# Mutating an antibody Fv against a thiosulfate sulfurtransferase

The target, a thiosulfate sulfurtransferase from a Verrucomicrobiales bacterium: MRYWAIVIVAIFGVIGCEKKQGNNSSVEVVPAAETEAVMVEPRELAHLLKEKPELVVIDIRTPAEFAGGHIKGAVNIDFQREGFAEAIATLNAGVPTVFHCRSGGRSGQAQSLFESLPFTELYHFAAGSNGWSAAGYPINQ

The starting Fv: VH: QVQLQQSGPELVKPGASVKMSCKASGYTSTNNYMGWVKQRTGQGLEWIGEILPLLGFKYYNEKFKDKATLTADKSSNTAYMQLSSLTSEDSAVYFCARSKSRTDYSFAYWGQGTTVTVSS VL: DIELTQSPASLSASVGETVTITCRASGNINGQLAWYQQKQGKSPQLLVYKASNLADGVPSRFSGSGSGTQYSLKINSLQPEDFGSYYCQHEFREDPITFGGGTKLEIK

Predicted starting complex, target first:
């Protein structure tokens, strides 16, 4: 039933580019992956938004960043707030879901959490709101 | 080392359908679009459309949306194009072509072409 | 849709000459333009991508330039193997990819 579990060393406090786990000699117990996220570029995200009106966009930037402009219909869940993991755990995993931040740093750190849940379709938009704007796609607000 | 190998020539009657293939080898990623291009004898190049096998996403030139159907098989690294309701206007060489990455839109790799001849 | 107007449609030149082929886009394509060479009976071969970058193995006598809506392919000191057809091509975000009408370069 399962594709194999990924042992992921969670590294907080590192800001910047998306970081995939290297299998380092960590002793920390990492949750088994339920779903692997498929990485999408801005063009593919635009395609998903058009073809899947039920797609849920999770924007994990700060509320201030979100208010400054976001993908139409996105739901803001701040990666840095208390209860972030619990908030993500309450999402409806039965709907197609894409998560992103500004440029992939925070969303890369959050990827293992999303992948630990039984999403039927899970996408990581690593280029983030920066990549979306740079590609010329519309933002709300 | 990247090679695109297309299926052989097709001689078909008007009204028939034909399905051709393009198998990629020499690198491993199906995370990249496969494009299809038509060329009638002595004519220029026309983009038909492209498919991203990873996600099954398809993009068509409006001119061909009712003529061509693009599919792909990720496990065999093979893309397919079916042409339906063939007429003499569909007699052409059909190329598959692929860029080096999803962020490059230029076709660095080309198949050898599949010749379709529609005759009564 | 972005249309590409390629000129001239045909061109005769001698070995050793320098020629320039132009491609005009109906809208700004932000340097997202490629050039191809096609010899009769063969597949196209990429010469230039992103307006000015030479593809692997392409001789330095080829060069691309341009921005916005105006682009050029220059061939310095023509060689016998340079005769054939040349096409420009764009991909600009959700627009259909289109090719220019082609330029046939013939020996004088």
């Amino acid at each position: 039933m399962r594709y194999w579990a990924i042992v992921i060393v969670a590294i907080f406090g590192v800001i910047g580019c998306e970081k995939k786990q290297g299998n380092n000699s960590s002793v920390e117990v990492v949750p088994a992956a339920e779903t692997e996220a498929v990485m999408v570029e801005p063009r593919e995200l635009a395609h998903l938004l058009k073809e899947k009106p039920e797609l849920v966009v999770i924007d994990i930037r700060t509320p201030a960043e979100f208010a400054g402009g976001h993908i139409k219909g996105a739901v803001n869940i701040d990666f840095q707030r208390e209860g972030f993991a619990e908030a993500i755990a309450t999402l409806n995993a039965g709907v197609p879901t894409v998560f992103h931040c500004r440029s992939g740093g925070r969303s890369g750190q959050a990827q293992s959490l999303f992948e630990s849940l039984p999403f039927t379709e899970l996408y990581h938009f690593a280029a983030g709101s920066n990549g979306w704007s740079a590609a010329g796609y519309p933002i709300n607000q | 080392q990247v090679q695109l190998q297309q299926s052989g020539p097709e001689l078909v009657k008007p009204g028939a359908s034909v399905k051709m293939s393009c198998k990629a080898s020499g690198y491993t990623s199906t995370n990249n679009y496969m494009g299809w291009v038509k060329q009638r004898t002595g004519q220029g190049l026309e983009w038909i459309g492209e498919i991203l096998p990873l996600l099954g996403f398809k993009y068509y030139n409006e001119k061909f949306k009712d003529k061509a159907t693009l599919t792909a098989d990720k496990s065999s690294n093979t893309a397919y194009m079916q042409l339906s309701s063939l007429t003499s206007e569909d007699s052409a060489v059909y190329f598959c072509a692929r860029s080096k990455s999803r962020t490059d839109y230029s076709f660095a790799y080309w198949g050898q072409g599949t010749t379709v001849t529609v005759s009564s | 849709d972005i249309e590409l107007t390629q000129s001239p449609a045909s061109l005769s030149a001698s070995v050793g000459e320098t020629v320039t082929i132009t491609c005009r886009a109906s809208g700004n394509i932000n340097g997202q333009l490629a050039w191809y060479q096609q010899k009769q009976g063969k597949s196209p071969q990429l010469l230039v991508y992103k307006a000015s970058n030479l593809a692997d193995g392409v001789p330095s006598r080829f060069s691309g330039s341009g921005s916005g809506t105006q682009y050029s392919l220059k061939i310095n000191s023509l060689q016998p193997e340079d005769f054939g057809s040349y096409y420009c091509q764009h991909e600009f975000r959700e627009d259909p990819i289109t090719f220019g009408g082609g330029t046939k370069l013939e020996i004088k």

The site comprised a helix bearing Arg43, Glu44, His47 and Leu48, the preceding loop from Val38 to Glu41, and a second patch around Tyr137. Binder residues are marked HC (heavy chain) or LC (light chain), and unmarked residues are the target's. Numbering is sequential along each chain.

Nothing was assayed: every structure and every effect on binding was computed. Each variant was made from the working design, initially the starting Fv, and was discarded unless noted.

## 1. HC p.Phe57Trp

HC Phe57, in CDR-H2, lay against Glu44, His47 and Leu48. With tryptophan there, predicted binding came out weaker than for the working design. The pose shifted, and the indole met Val38, Val40, Glu44 and Tyr123, abandoning His47 and Leu48. The larger ring probably fitted the helix surface less well.

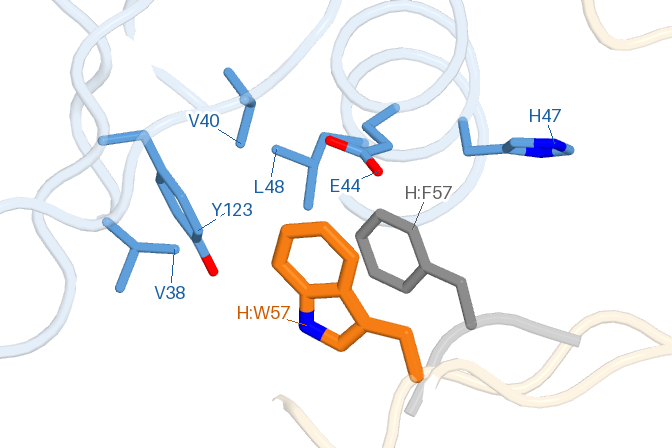
HC p.Phe57Trp with Val38, Val40, Glu44, His47, Leu48 and Tyr123, showing the old side chain gray, the new one orange and target residues blue. Dashes in these pictures mark polar contacts in a single prediction; the text counts only contacts that most of the models share.

## 2. HC p.Phe57Val

Here the ring spanning Glu44, His47 and Leu48 gave way to a small, branched side chain. The variant was predicted to be a far weaker binder. It could not be placed reliably, but valine was plausibly too short to cover that surface.

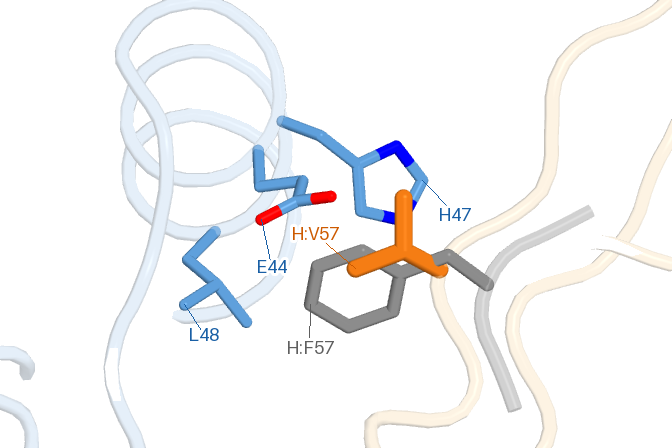
HC p.Phe57Val with Glu44, His47 and Leu48.

## 3. HC p.Phe57Leu

Leucine, longer than valine, was tried at the same helix contact, and modelled binding dropped sharply. Again no trustworthy pose emerged. Hydrophobicity alone seemed insufficient without the flat ring.

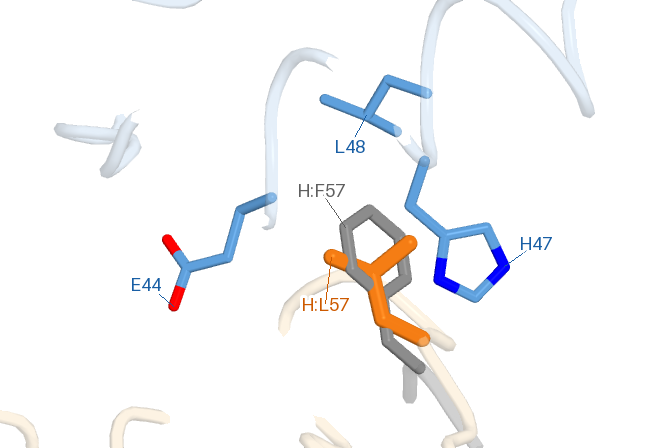
HC p.Phe57Leu with Glu44, His47 and Leu48.

## 4. HC p.Leu55Val/p.Thr103Arg

HC Leu55 touched Val38 and Glu44, while HC Thr103, in CDR-H3, rested against Glu41. With both mutations, predicted binding came out much weaker. The pose was uncertain, and lost reach at one position could not be separated from added bulk and charge at the other.

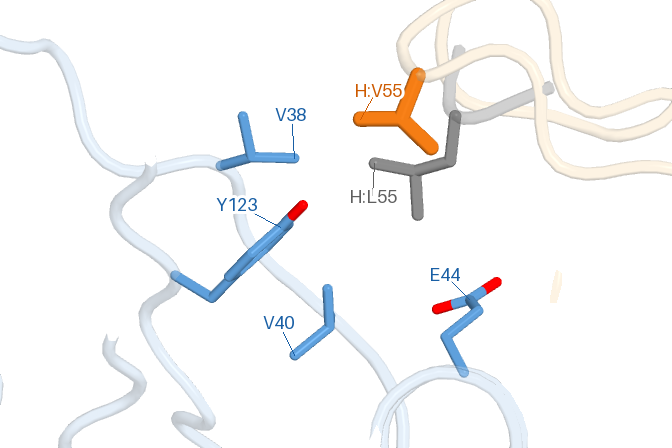
HC p.Leu55Val with Val38, Val40, Glu44 and Tyr123.

## 5. HC p.Phe57Arg

This mutation put a positive charge where the phenyl ring met Glu44, His47 and Leu48. The variant was computed to bind far more weakly and had no dependable pose. Any attraction to Glu44 apparently failed to make up for the ring.

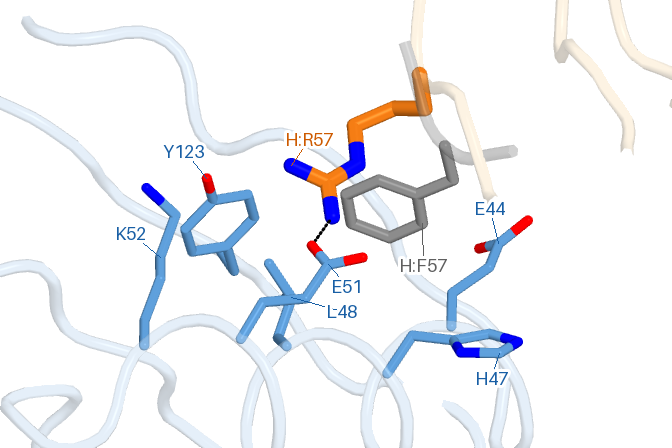
HC p.Phe57Arg with Glu44, His47, Leu48, Glu51, Lys52 and Tyr123.

## 6. HC p.Tyr59Asn

HC Tyr59 leaned on Arg43 and His47 and hydrogen-bonded to the latter. When asparagine was tried, modelled binding fell. The short amide only grazed His47, and new contacts from HC Tyr33 and HC Tyr105 did not compensate, suggesting that the ring's broad packing mattered.

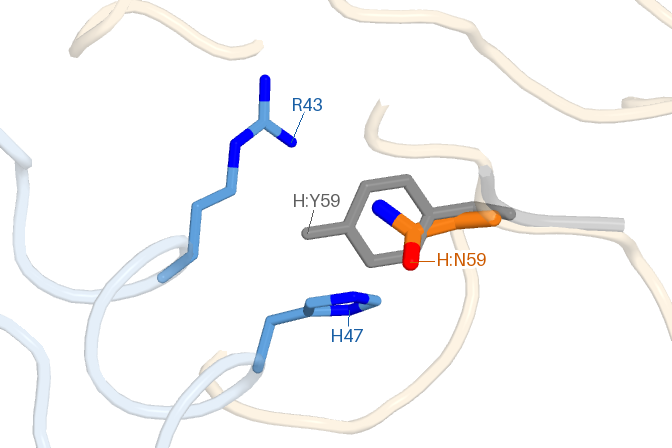
HC p.Tyr59Asn with Arg43 and His47.

## 7. HC p.Tyr33Gln

HC Tyr33, in CDR-H1, hydrogen-bonded to Glu44. With glutamine, predicted binding came out stronger, and this became the working design.

HC Gln33 merely brushed Arg43 and Glu44, so the gain was probably indirect. HC Tyr105 settled against Arg43, and LC Asn30 and LC Arg93 hydrogen-bonded to the backbones of Ala134 and Gly136, respectively. Losses included the bond from HC Tyr59 to His47 and the contact of HC Leu54 with Val38.

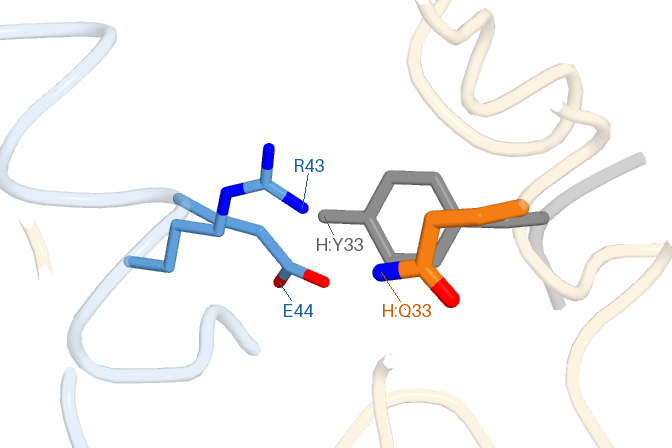
HC p.Tyr33Gln with Arg43 and Glu44.

## 8. HC p.Lys58Ser/LC p.Arg93Met

HC Lys58 skimmed His47, while LC Arg93, in CDR-L3, lay along Gly136 and Tyr137 and bonded to the Gly136 backbone. The variant was a weaker binder in the prediction.

The serine made no lasting contact. The methionine kept Tyr137 and bonded to Arg43 through its own backbone, but lost Gly136, and CDR-H2 shed contacts with the helix. Removing arginine's hydrogen-bond donors may have hurt, though neither mutation was tested alone.

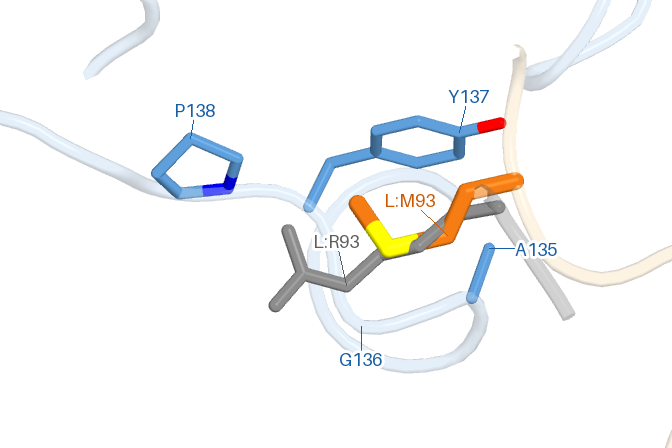
LC p.Arg93Met with Ala135, Gly136, Tyr137 and Pro138.

## 9. HC p.Phe57Val

HC Phe57 still covered Glu44, His47 and Leu48 when valine was tried again, now alongside HC Gln33. Modelled binding dropped. This time there was a usable pose, in which valine touched Glu51 instead of those three residues and HC Tyr59 left Arg43. That supported the idea that valine could not fill the ring's place.

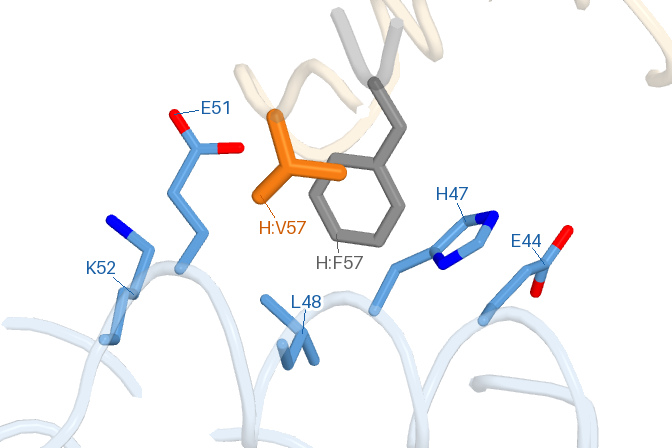
HC p.Phe57Val with Glu44, His47, Leu48, Glu51 and Lys52.

## 10. LC p.Ile97His

LC Ile97, in CDR-L3, made only glancing contact with Arg43. With histidine, predicted binding came out far stronger, and the mutation joined HC Gln33 in the working design.

The histidine was just as marginal a contact, but its neighbours gained hydrogen bonds: the LC Arg93 backbone to Arg43, and both backbone and side chain of LC Glu94 to Tyr137. It may have helped position the loop, or offered a more agreeable polar neighbour to Arg43.

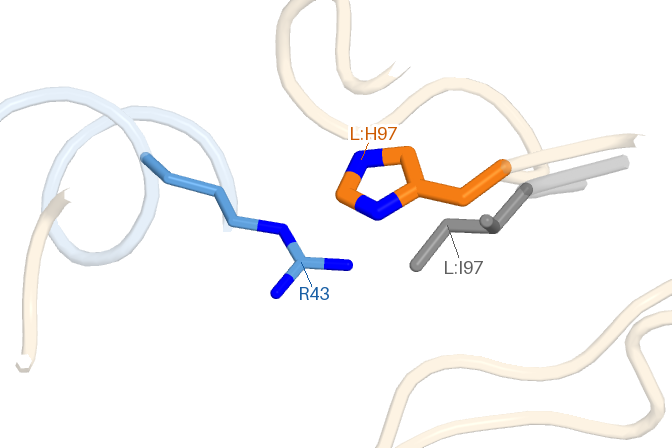
LC p.Ile97His with Arg43.

## 11. HC p.Leu52Phe

HC Leu52 sat against Glu44. The phenylalanine variant was predicted to be a much weaker binder. Its ring met Arg43 instead, while HC Leu55 lost Glu44, HC Tyr59 lost His47 and LC Glu94 lost its backbone bond to Tyr137. The extra bulk probably disturbed the surrounding fit.

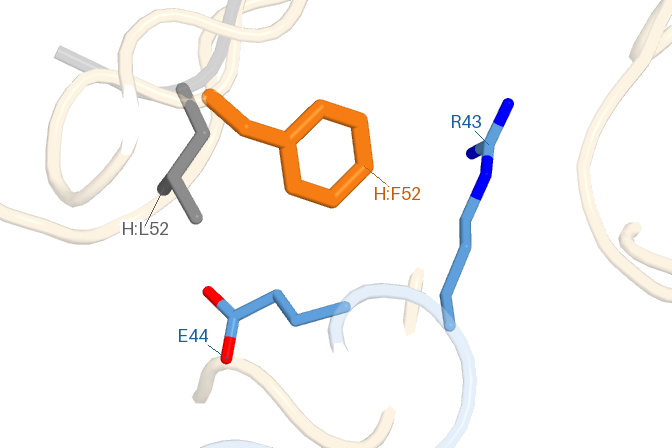
HC p.Leu52Phe with Arg43 and Glu44.

## 12. HC p.Tyr105Trp

HC Tyr105, in CDR-H3, flanked Arg43. Tryptophan was tried, and modelled binding fell steeply. The indole still met Arg43, and HC Arg102 gained packing against Glu44, so the contacts did not explain the loss.

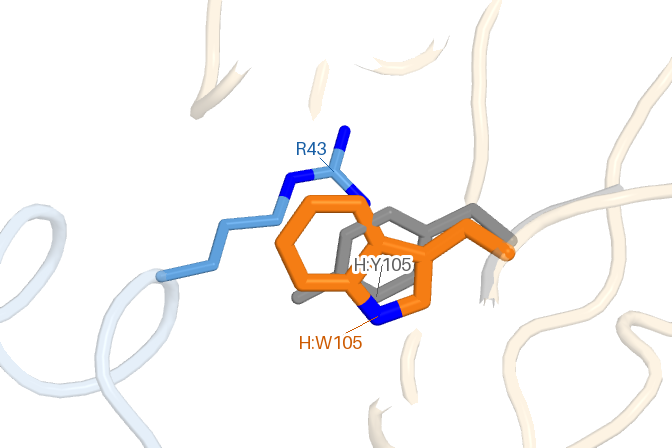
HC p.Tyr105Trp with Arg43.

## 13. HC p.Gln33Tyr/LC p.Glu94Asp

HC Gln33 only brushed Arg43, and LC Glu94 hydrogen-bonded to Tyr137. With the original tyrosine restored and the acid shortened, predicted binding came out stronger. Both mutations were carried forward.

The tyrosine lay against Arg43 and regained its bond to Glu44. The aspartate kept the Tyr137 bonds, nestled against that residue and formed a salt bridge with Lys50, although LC Arg93 lost its backbone bond to Arg43. Either mutation could have helped, and since glutamine had been favored earlier, the preference at HC position 33 may have depended on context.

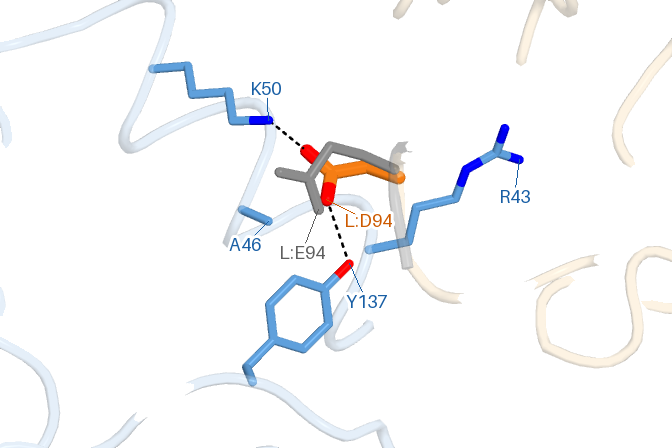
LC p.Glu94Asp with Arg43, Ala46, Lys50 and Tyr137.

## 14. HC p.Tyr59Arg

HC Tyr59 still rested on Arg43 and His47. The arginine variant was computed to be a far weaker binder. It brought a positive charge close to Arg43, and the salt bridge from LC Asp94 to Lys50 disappeared. Repulsion probably compounded the loss of ring packing seen with asparagine.

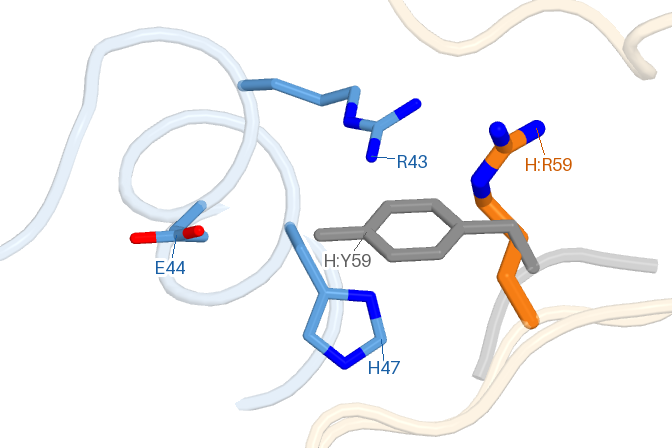
HC p.Tyr59Arg with Arg43, Glu44 and His47.

## 15. HC p.Phe57Trp

With HC Phe57 still on Glu44, His47 and Leu48, tryptophan was tried in the newer background. Modelled binding dropped sharply. Yet the indole kept all three partners and added Val40 and Tyr123. The contacts gave no explanation, though a strained fit would be consistent with both tryptophan variants.

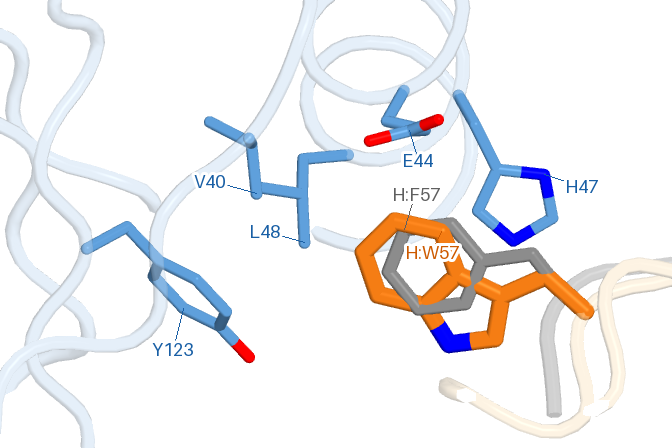
HC p.Phe57Trp with Val40, Glu44, His47, Leu48 and Tyr123.

## 16. HC p.Arg102Tyr

HC Arg102 lay across Glu41 and Glu44, formed a salt bridge with Glu44 and bonded to the Met39 backbone. With tyrosine, predicted binding came out weaker. The new residue bonded to the Met39 and Val40 backbones and touched Met39 and Glu41, but lost Glu44. A neutral ring was probably a poorer match for this acidic patch.

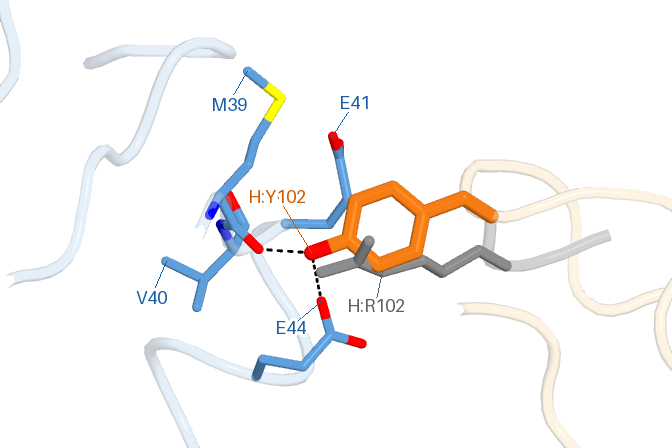
HC p.Arg102Tyr with Met39, Val40, Glu41 and Glu44.

## 17. LC p.Phe92Gly

LC Phe92 lay against Gly136. The glycine variant was predicted to bind far more weakly. Glycine held no stable target contact, HC Tyr33 came off Arg43, and HC Leu52 and HC Leu55 came off Glu44. Removing the ring may have both cost packing and loosened CDR-L3.

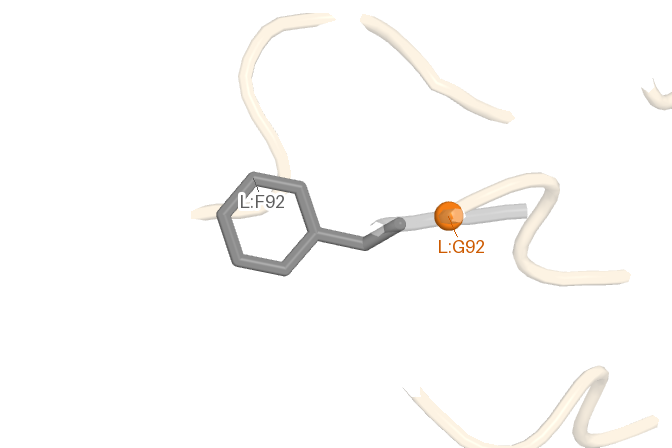
LC p.Phe92Gly, with the old binder superposed on the new pose and no target residue near enough to be drawn.

## What the predictions favored

The best design was variant 13: VH: QVQLQQSGPELVKPGASVKMSCKASGYTSTNNYMGWVKQRTGQGLEWIGEILPLLGFKYYNEKFKDKATLTADKSSNTAYMQLSSLTSEDSAVYFCARSKSRTDYSFAYWGQGTTVTVSS VL: DIELTQSPASLSASVGETVTITCRASGNINGQLAWYQQKQGKSPQLLVYKASNLADGVPSRFSGSGSGTQYSLKINSLQPEDFGSYYCQHEFRDDPHTFGGGTKLEIK

It differed from the start only by LC p.Glu94Asp/p.Ile97His, HC position 33 having returned to tyrosine. Its predicted binding was far stronger than that of the starting Fv, and its interface was modelled with confidence.

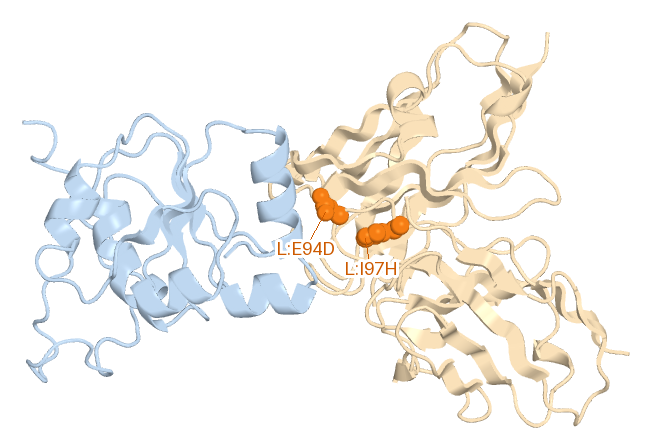
The final complex, with the target pale blue, the binder pale orange and side chains that differ from the start as orange spheres.

On the helix, the predictions favored aromatic rings of moderate size: HC Phe57 across Glu44, His47 and Leu48, HC Tyr59 on Arg43 and His47, and HC Tyr105 beside Arg43. Compact HC Leu52 and neighbouring HC Leu55 completed the packing around Glu44. Opposite charges were paired throughout, HC Glu50 with Arg43, HC Arg102 with Glu44 and LC Asp94 with Lys50, though the first was never varied and the last never isolated.

At the second patch, the models favored a ring at LC Phe92 against Gly136, and hydrogen-bonding residues at LC 93 and 94 for Gly136 and Tyr137. Histidine at LC 97 brought the largest predicted gain while scarcely meeting the target.

The predictions argued against larger side chains at HC 52, 57 and 105, removing the rings at HC 57, HC 59 or LC 92, placing a positive charge against Arg43, and giving up the salt bridge to Glu44.